A minibinder for an Rrf2 family transcriptional regulator

We started from a 93-residue helical minibinder, set against an Rrf2 family transcriptional regulator from unclassified Candidatus Riflebacteria, possibly just one domain of that protein.

The starting binder: GVRRAMRLVMELGRELERYAREGGDSRKLRRLVREVIREFKRLIRAGEVKDEQDRDDAEFIVRMLEKGPDDWVLMVLIGQMKKALRRMIKRMQ

The target: MITREADYAIRTVLYLAQHAGDGAVVTTEISEKMQIPYRFLRKISHHLVEAGILATHRGKQGGIFLARKPAEISLFDILELFDQRAINLNICCQDLSACDRSNLCPIHERLELLQKRLRAEFADCSFADLLGNDRRKSATEA

The predicted pose of the binder on its target:
């Protein structure tokens, strides 16, 4: 299950990708348009700036904008920051000392392969891809 | 002046779109970026940007342009420049 913070981060990046040609966007606009509580948006934006995904312009006429192309930002980038559980299957994949290798080696190997494939799928899904899918999804997907 | 800066920014935007579509020689694009930087600096030095917040915005834009932004960041900055210049032109009326 994707976290609330990851969901809001995805909405923020998607909005900025859609409106990049209009310059920097004030956070209140994103909060209103994407229905993100303002205090969560401030926190999420700060983390995204620290990660180099967003950049800021200070002042009354400032805002935030994408620091990278949508094609260079993946869902994996967001989930790595905000939802580690979405990209990790269990504690054995995170910390081998928590795993009794004599009893769990076949399961560990299988889960490690599945985790690698899961991470690759998220890494293959860029925000440029999401912009294309968003046009189709508005009509058919729930 | 402010209107000259707007004409340069509009030309820069058209050239970025052409360069993104066709590729090829980037020398005209780079020249236009330099001309925009020079014009914004001239506006600031001459006191033609009277509103303090507009001046801060113009200074930010110059700093970002001088870093040599990639095409994506340049597109965002062009949008920001247009917003700032439209405010300045409106204040002249």
């Amino acid at each position: 299950m994707i976290t609330r913070e990851a969901d809001y981060a995805i909405r923020t990046v998607l909005y900025l990708a859609q409106h990049a040609g209009d310059g920097a966007v004030v956070t209140t606009e994103i909060s209103e348009k994407m229905q993100i509580p303002y205090r969560f948006l401030r926190k999420i934006s700060h983390h995204l700036v620290e990660a180099g995904i967003l950049a800021t312009h200070r002042g009354k006429q400032g805002g935030i904008f994408l620091a990278r192309k949508p094609a260079e930002i993946s869902l994996f980038d967001i989930l790595e920051l905000f939802d580690q559980r979405a990209i990790n299957l269990n504690i054995c994949c995170q910390d081998l000392s928590a795993c009794d290798r004599s009893n769990l080696c076949p399961i560990h190997e299988r889960l490690e392969l599945l985790q690698k494939r899961l991470r690759a799928e998220f890494a293959d899904c860029s925000f440029a891809d999401l912009l294309g899918n968003d046009r189709r999804k508005s009509a058919t997907e729930a | 002046g402010v209107r000259r800066a707007m004409r340069l920014v509009m030309e820069l935007g058209r050239e970025l779109e052409r360069y993104a579509r066709e590729g090829g020689d980037s020398r005209k694009l780079r020249r236009l970026v330099r001309e925009v930087i020079r014009e914004f600096k001239r506006l600031i030095r001459a006191g033609e940007v009277k509103d303090e917040q507009d001046r801060d915005d113009a200074e930010f834009i110059v700093r970002m342009l001088e870093k040599g932004p990639d095409d994506w960041v340049l597109m965002v900055l062009i949008g920001q420049m247009k917003k700032a210049l439209r405010r300045m032109i409106k204040r002249m009326q």

Every structure and outcome here was computed, and nothing was measured at the bench.

The binder lay across a mostly looped surface, spanning target residues A20 to A24 and T56 to P70. Its helix 3 faced the target's H57, K60, Q61 and F65. Helix 4 ran from binder W72, beside target L66 to P70, to binder R87, beside target Q61. Each mutant was built on the running best and compared with it.

Mutant 1 was R87T. The binder's arginine had rested against target Q61 and hydrogen-bonded to it. When threonine went in, predicted affinity fell, and the complex could not be modelled reliably. Threonine was probably too short to reach Q61. The starting design remained the running best.

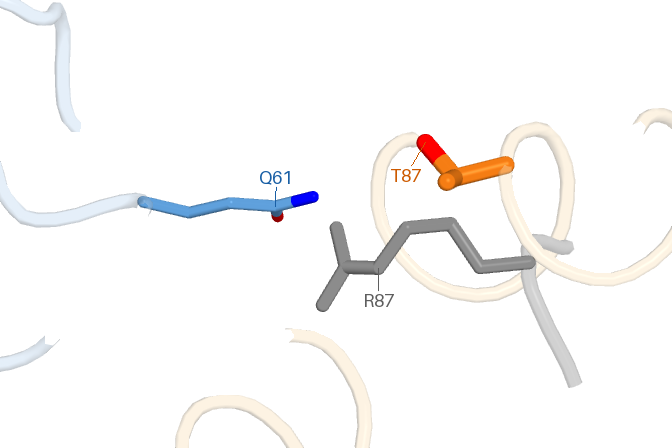
R87T beside target Q61, with the old side chain gray, the new one orange and target residues blue. Dashes in these pictures mark polar contacts in a single prediction; the discussion ignores those that don't recur across predictions.

Mutant 2 combined V76A and Q80E. Binder V76 had sat against target A20, G23 and F65, while Q80 hydrogen-bonded to the backbone of target A24 and Q61. On a quick pass, the pair seemed to hurt predicted binding, and no dependable pose emerged. Alanine offers less nonpolar surface, and glutamate cannot donate hydrogen bonds as glutamine does, so either could have been responsible.

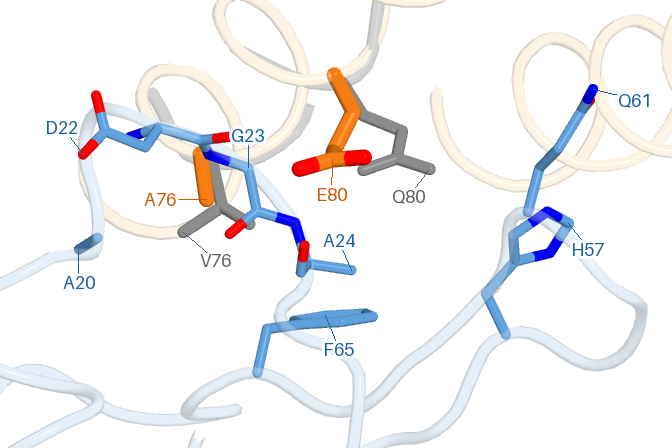
V76A and Q80E, overlaid on the earlier pose, near target A20, G23, A24, Q61 and F65.

Mutant 3 was F60K, replacing a binder ring that lay against target H57 and F65. With this substitution, the predictions said, binding would probably be greatly improved. The lysine only grazed target H57, R58 and G59, but binder D57 gained contact with target Q61, and binder Q80 with target H57. Perhaps moving the ring away from H57 and F65 let its neighbors settle. This became the running best.

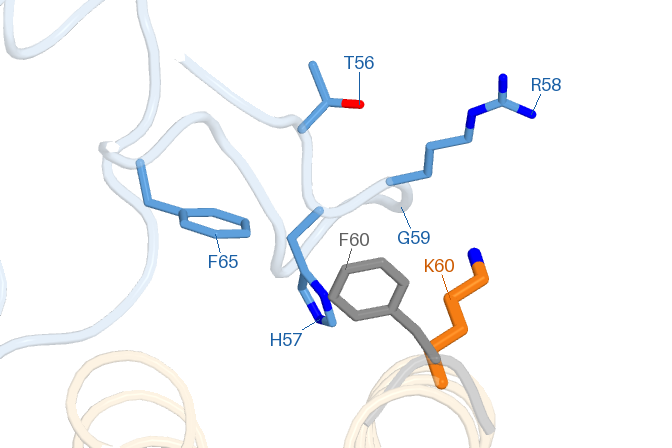
F60K near target H57, R58, G59 and F65.

Mutant 4 paired V76G with Q80F. The valine had touched target A20, G23 and F65, and the glutamine had bonded to the target backbone and leaned on H57. When both went in, predicted affinity fell sharply, leaving the binder's placement uncertain. Glycine removes packing and tends to loosen helices, while phenylalanine gives up the hydrogen bonds. Their effects could not be separated.

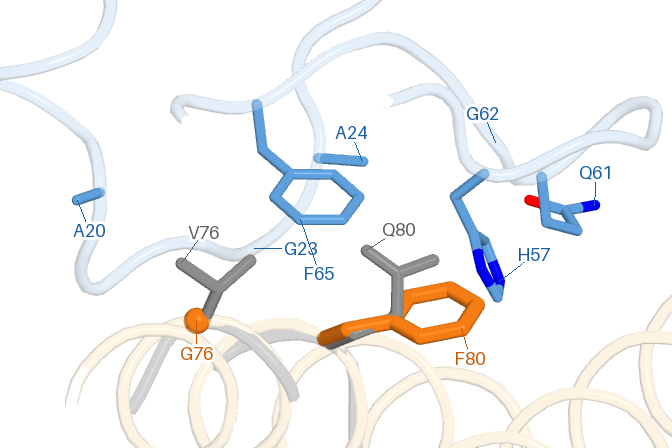
V76G and Q80F, overlaid on the earlier pose, near target G23, A24, H57, Q61 and F65.

Mutant 5 was M64D, at a binder methionine that touched target F65. It seemed to hurt predicted binding badly. The aspartate hydrogen-bonded to target H57, while binder D57 lost its own bond to that histidine. In this setting, trading one bond for another apparently did not repay the lost nonpolar contact.

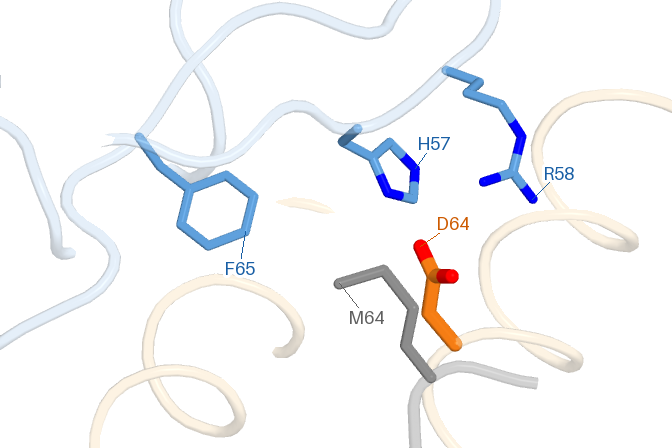
M64D near target H57, R58 and F65.

Mutant 6 was K83Q. The binder's lysine had hydrogen-bonded to the backbone of target D22 and A24. With glutamine there, modelled binding would probably be severely compromised, and no trustworthy arrangement was found. Backbone carbonyls welcome a long, positively charged donor, and glutamine is shorter and neutral.

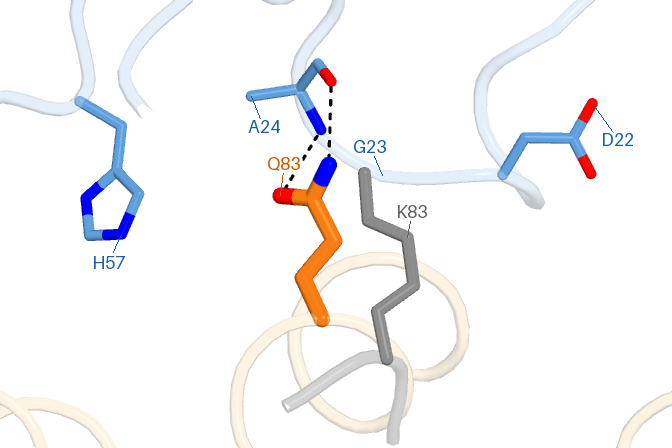
K83Q near target D22, G23 and A24.

Mutant 7 brought D54N and G79T. Binder D54 had only brushed target Q61, and G79 had skimmed target G21 to G23. When these two went in, predicted affinity dropped steeply and the pose became unreliable. Threonine may have crowded the loop, or the aspartate's charge may have mattered, but such faint contacts did not settle it.

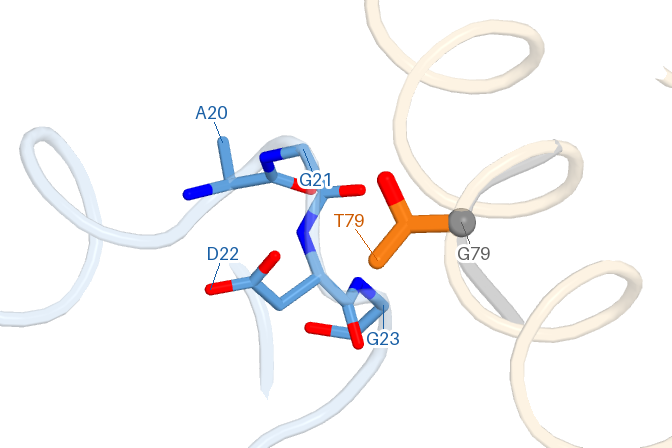
G79T, overlaid on the earlier pose, near target A20 to G23.

Mutant 8 was K83L, again at the binder lysine bonded to target D22 and A24. It seemed very damaging to predicted binding, and the model could not place the binder with confidence. Leucine's side chain makes no hydrogen bonds. Taken with glutamine, it suggested a need for lysine's reach, its charge, or both.

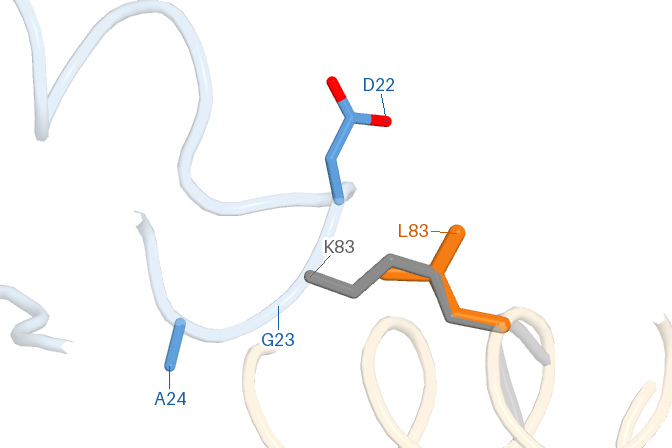
K83L, overlaid on the earlier pose, near target D22, G23 and A24.

Mutant 9 combined D57K and M75S. Binder D57 had bonded to target H57 and touched Q61, while M75 covered target A20. With both changes, predicted binding would probably be heavily compromised. No reliable complex emerged. Lysine put positive charge near the target's R58 and K60, and serine removed nonpolar cover, so both were plausible culprits.

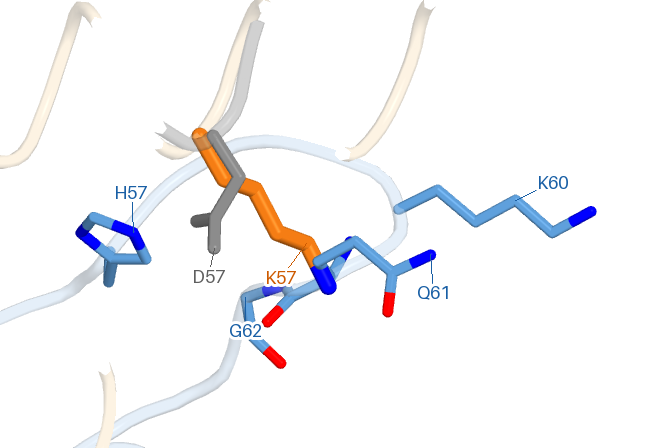
D57K, overlaid on the earlier pose, near target H57, K60, Q61 and G62.

Mutant 10 was R87L, at the binder arginine bonded to target Q61. When leucine went in, computed affinity fell. It hardly reached Q61, and binder D57 lost its bond to target H57. As with threonine, a shorter side chain seemed a poor stand-in for arginine.

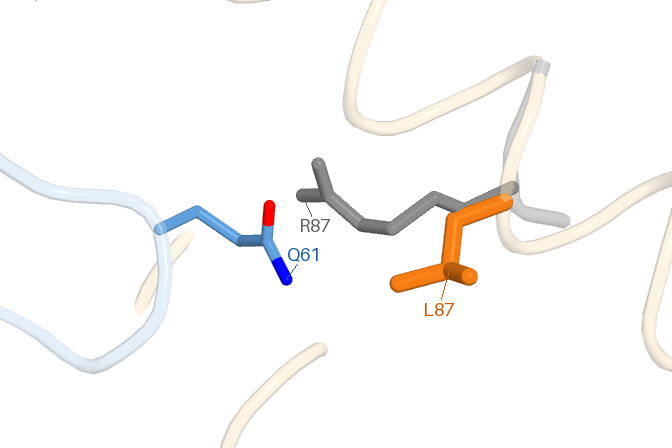
R87L beside target Q61.

Mutant 11 was Q80I, changing only the binder glutamine that bonded to the backbone of target A24 and Q61. This seemed to hurt predicted binding greatly, with no credible pose to inspect. Isoleucine cannot supply those bonds, and its branching may have fitted poorly between the loops.

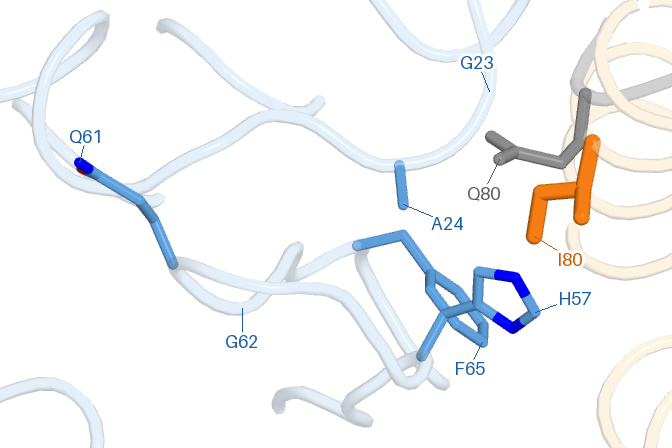
Q80I near target G23, A24, H57, Q61 and F65.

Mutant 12 was Q80M, replacing the same backbone-bonding glutamine. With methionine, predicted binding would probably be compromised, though less than with isoleucine. It nestled against target G23, A24, H57 and F65. Binder D51 gained a salt bridge to target K60, binder D57 swapped target H57 for the backbone of K60 and Q61, and binder M64 left target F65. A flexible chain apparently fitted, but could not make up for glutamine's hydrogen bonds.

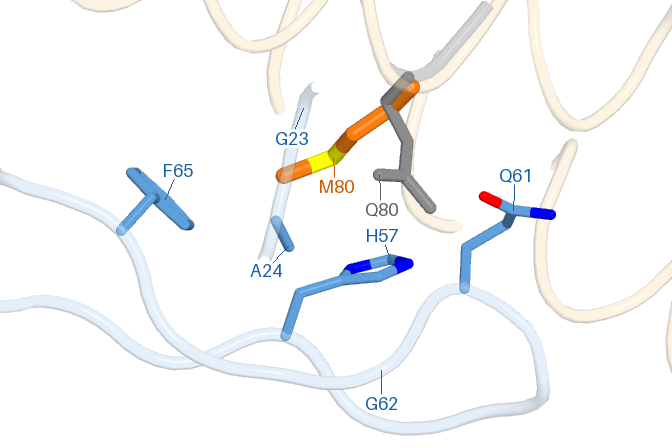
Q80M near target G23, A24, H57, Q61 and F65.

Mutant 13 paired M64N with W72D. Binder M64 had touched target F65. W72 had spread across target A20, L66, R68, K69 and P70, bonding to the backbone of L66 and R68. When both went in, predicted affinity plunged and the docking became uncertain. Losing the tryptophan's broad footprint was a likely cause, although it was never tested alone.

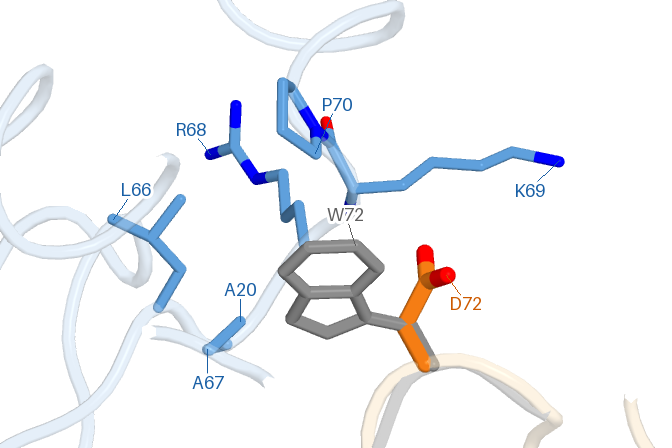
W72D, overlaid on the earlier pose, near target A20 and L66 to P70.

Mutant 14 was V76I, adding one carbon where the binder met target A20, G23 and F65. It seemed to hurt predicted binding severely, and no convincing pose remained. That so small an addition cost so much suggested a snug site.

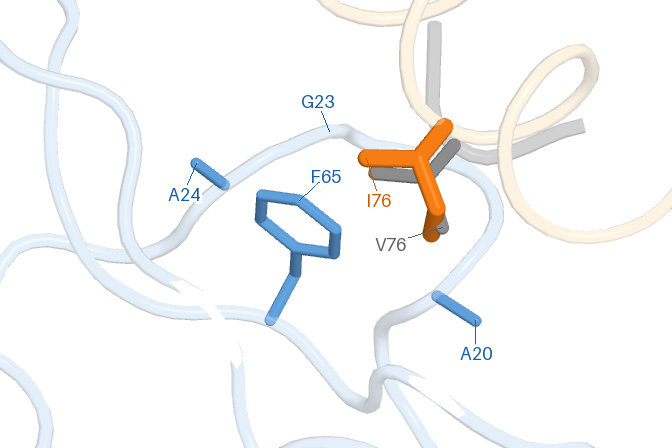
V76I near target A20, G23, A24 and F65.

Mutant 15 was Q53S, at a binder glutamine resting on target K60. With serine there, predicted binding would probably be improved. The serine kept that contact and added a hydrogen bond to target Q61, perhaps because a smaller side chain sat more easily against the loop. This became the running best.

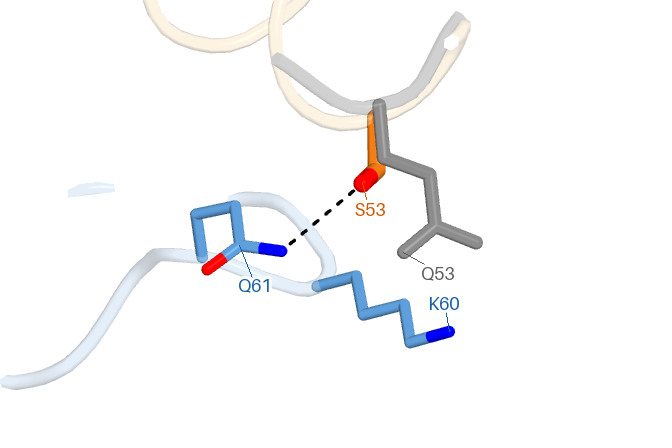
Q53S beside target K60 and Q61.

Mutant 16 combined K60F and M64D. Binder K60 had been leaning on target R58, and M64 on target F65. When both went in, predicted affinity rose, and the pair was kept. The restored phenylalanine now lay against target R58 and G59, away from its original partners, while D64 touched and bonded to target H57. Binder D57 left H57 and its packing against Q61 for target G59 and K60, bonding to the K60 backbone, and binder S53 lost its bond to target Q61. Since M64D alone had fared badly, and removing F60 had once helped, these positions probably depended on each other, and possibly on S53.

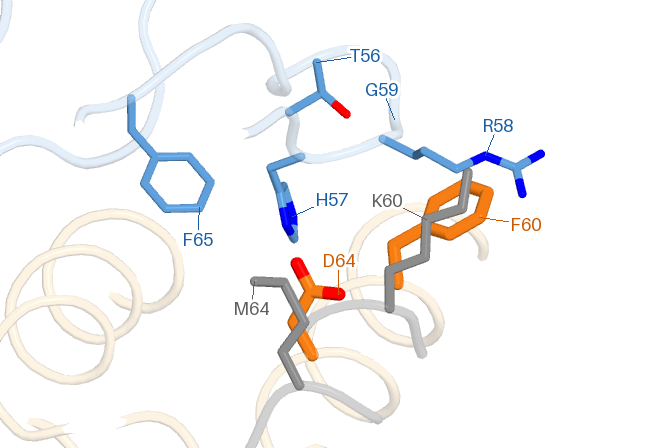
K60F and M64D near target H57, R58, G59 and F65.

That last mutant was the best overall. It differed from the start only by Q53S and M64D, yet had far better predicted binding and a confidently modelled interface.

The final binder: GVRRAMRLVMELGRELERYAREGGDSRKLRRLVREVIREFKRLIRAGEVKDESDRDDAEFIVRDLEKGPDDWVLMVLIGQMKKALRRMIKRMQ

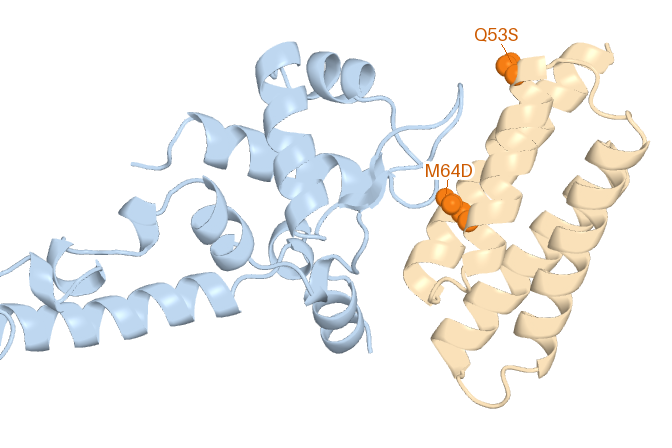
The final complex, with the target pale blue, the binder pale orange and side chains that differ from the start as orange spheres.

So what did this target want? On binder helix 4, the predictions favored valine at 76 against target G23 and F65, glutamine at 80 and lysine at 83 to bond with loop backbone, and arginine at 87 to reach target Q61. They disfavored extra bulk at 76, nonpolar residues at 80, and shorter, uncharged ones at 83 and 87. Binder W72 and M75 covered the patch around target A20 and looked worth keeping, as did D54, D57 and G79, though all were changed only in pairs.

On helix 3, the predictions favored a small polar serine at 53, aspartate at 57 along the backbone of target K60 and Q61, and F60 together with D64, the ring against target R58 and the acid bonded to target H57. D64 alongside lysine at binder position 60 was a combination to avoid, so those two positions were best chosen together.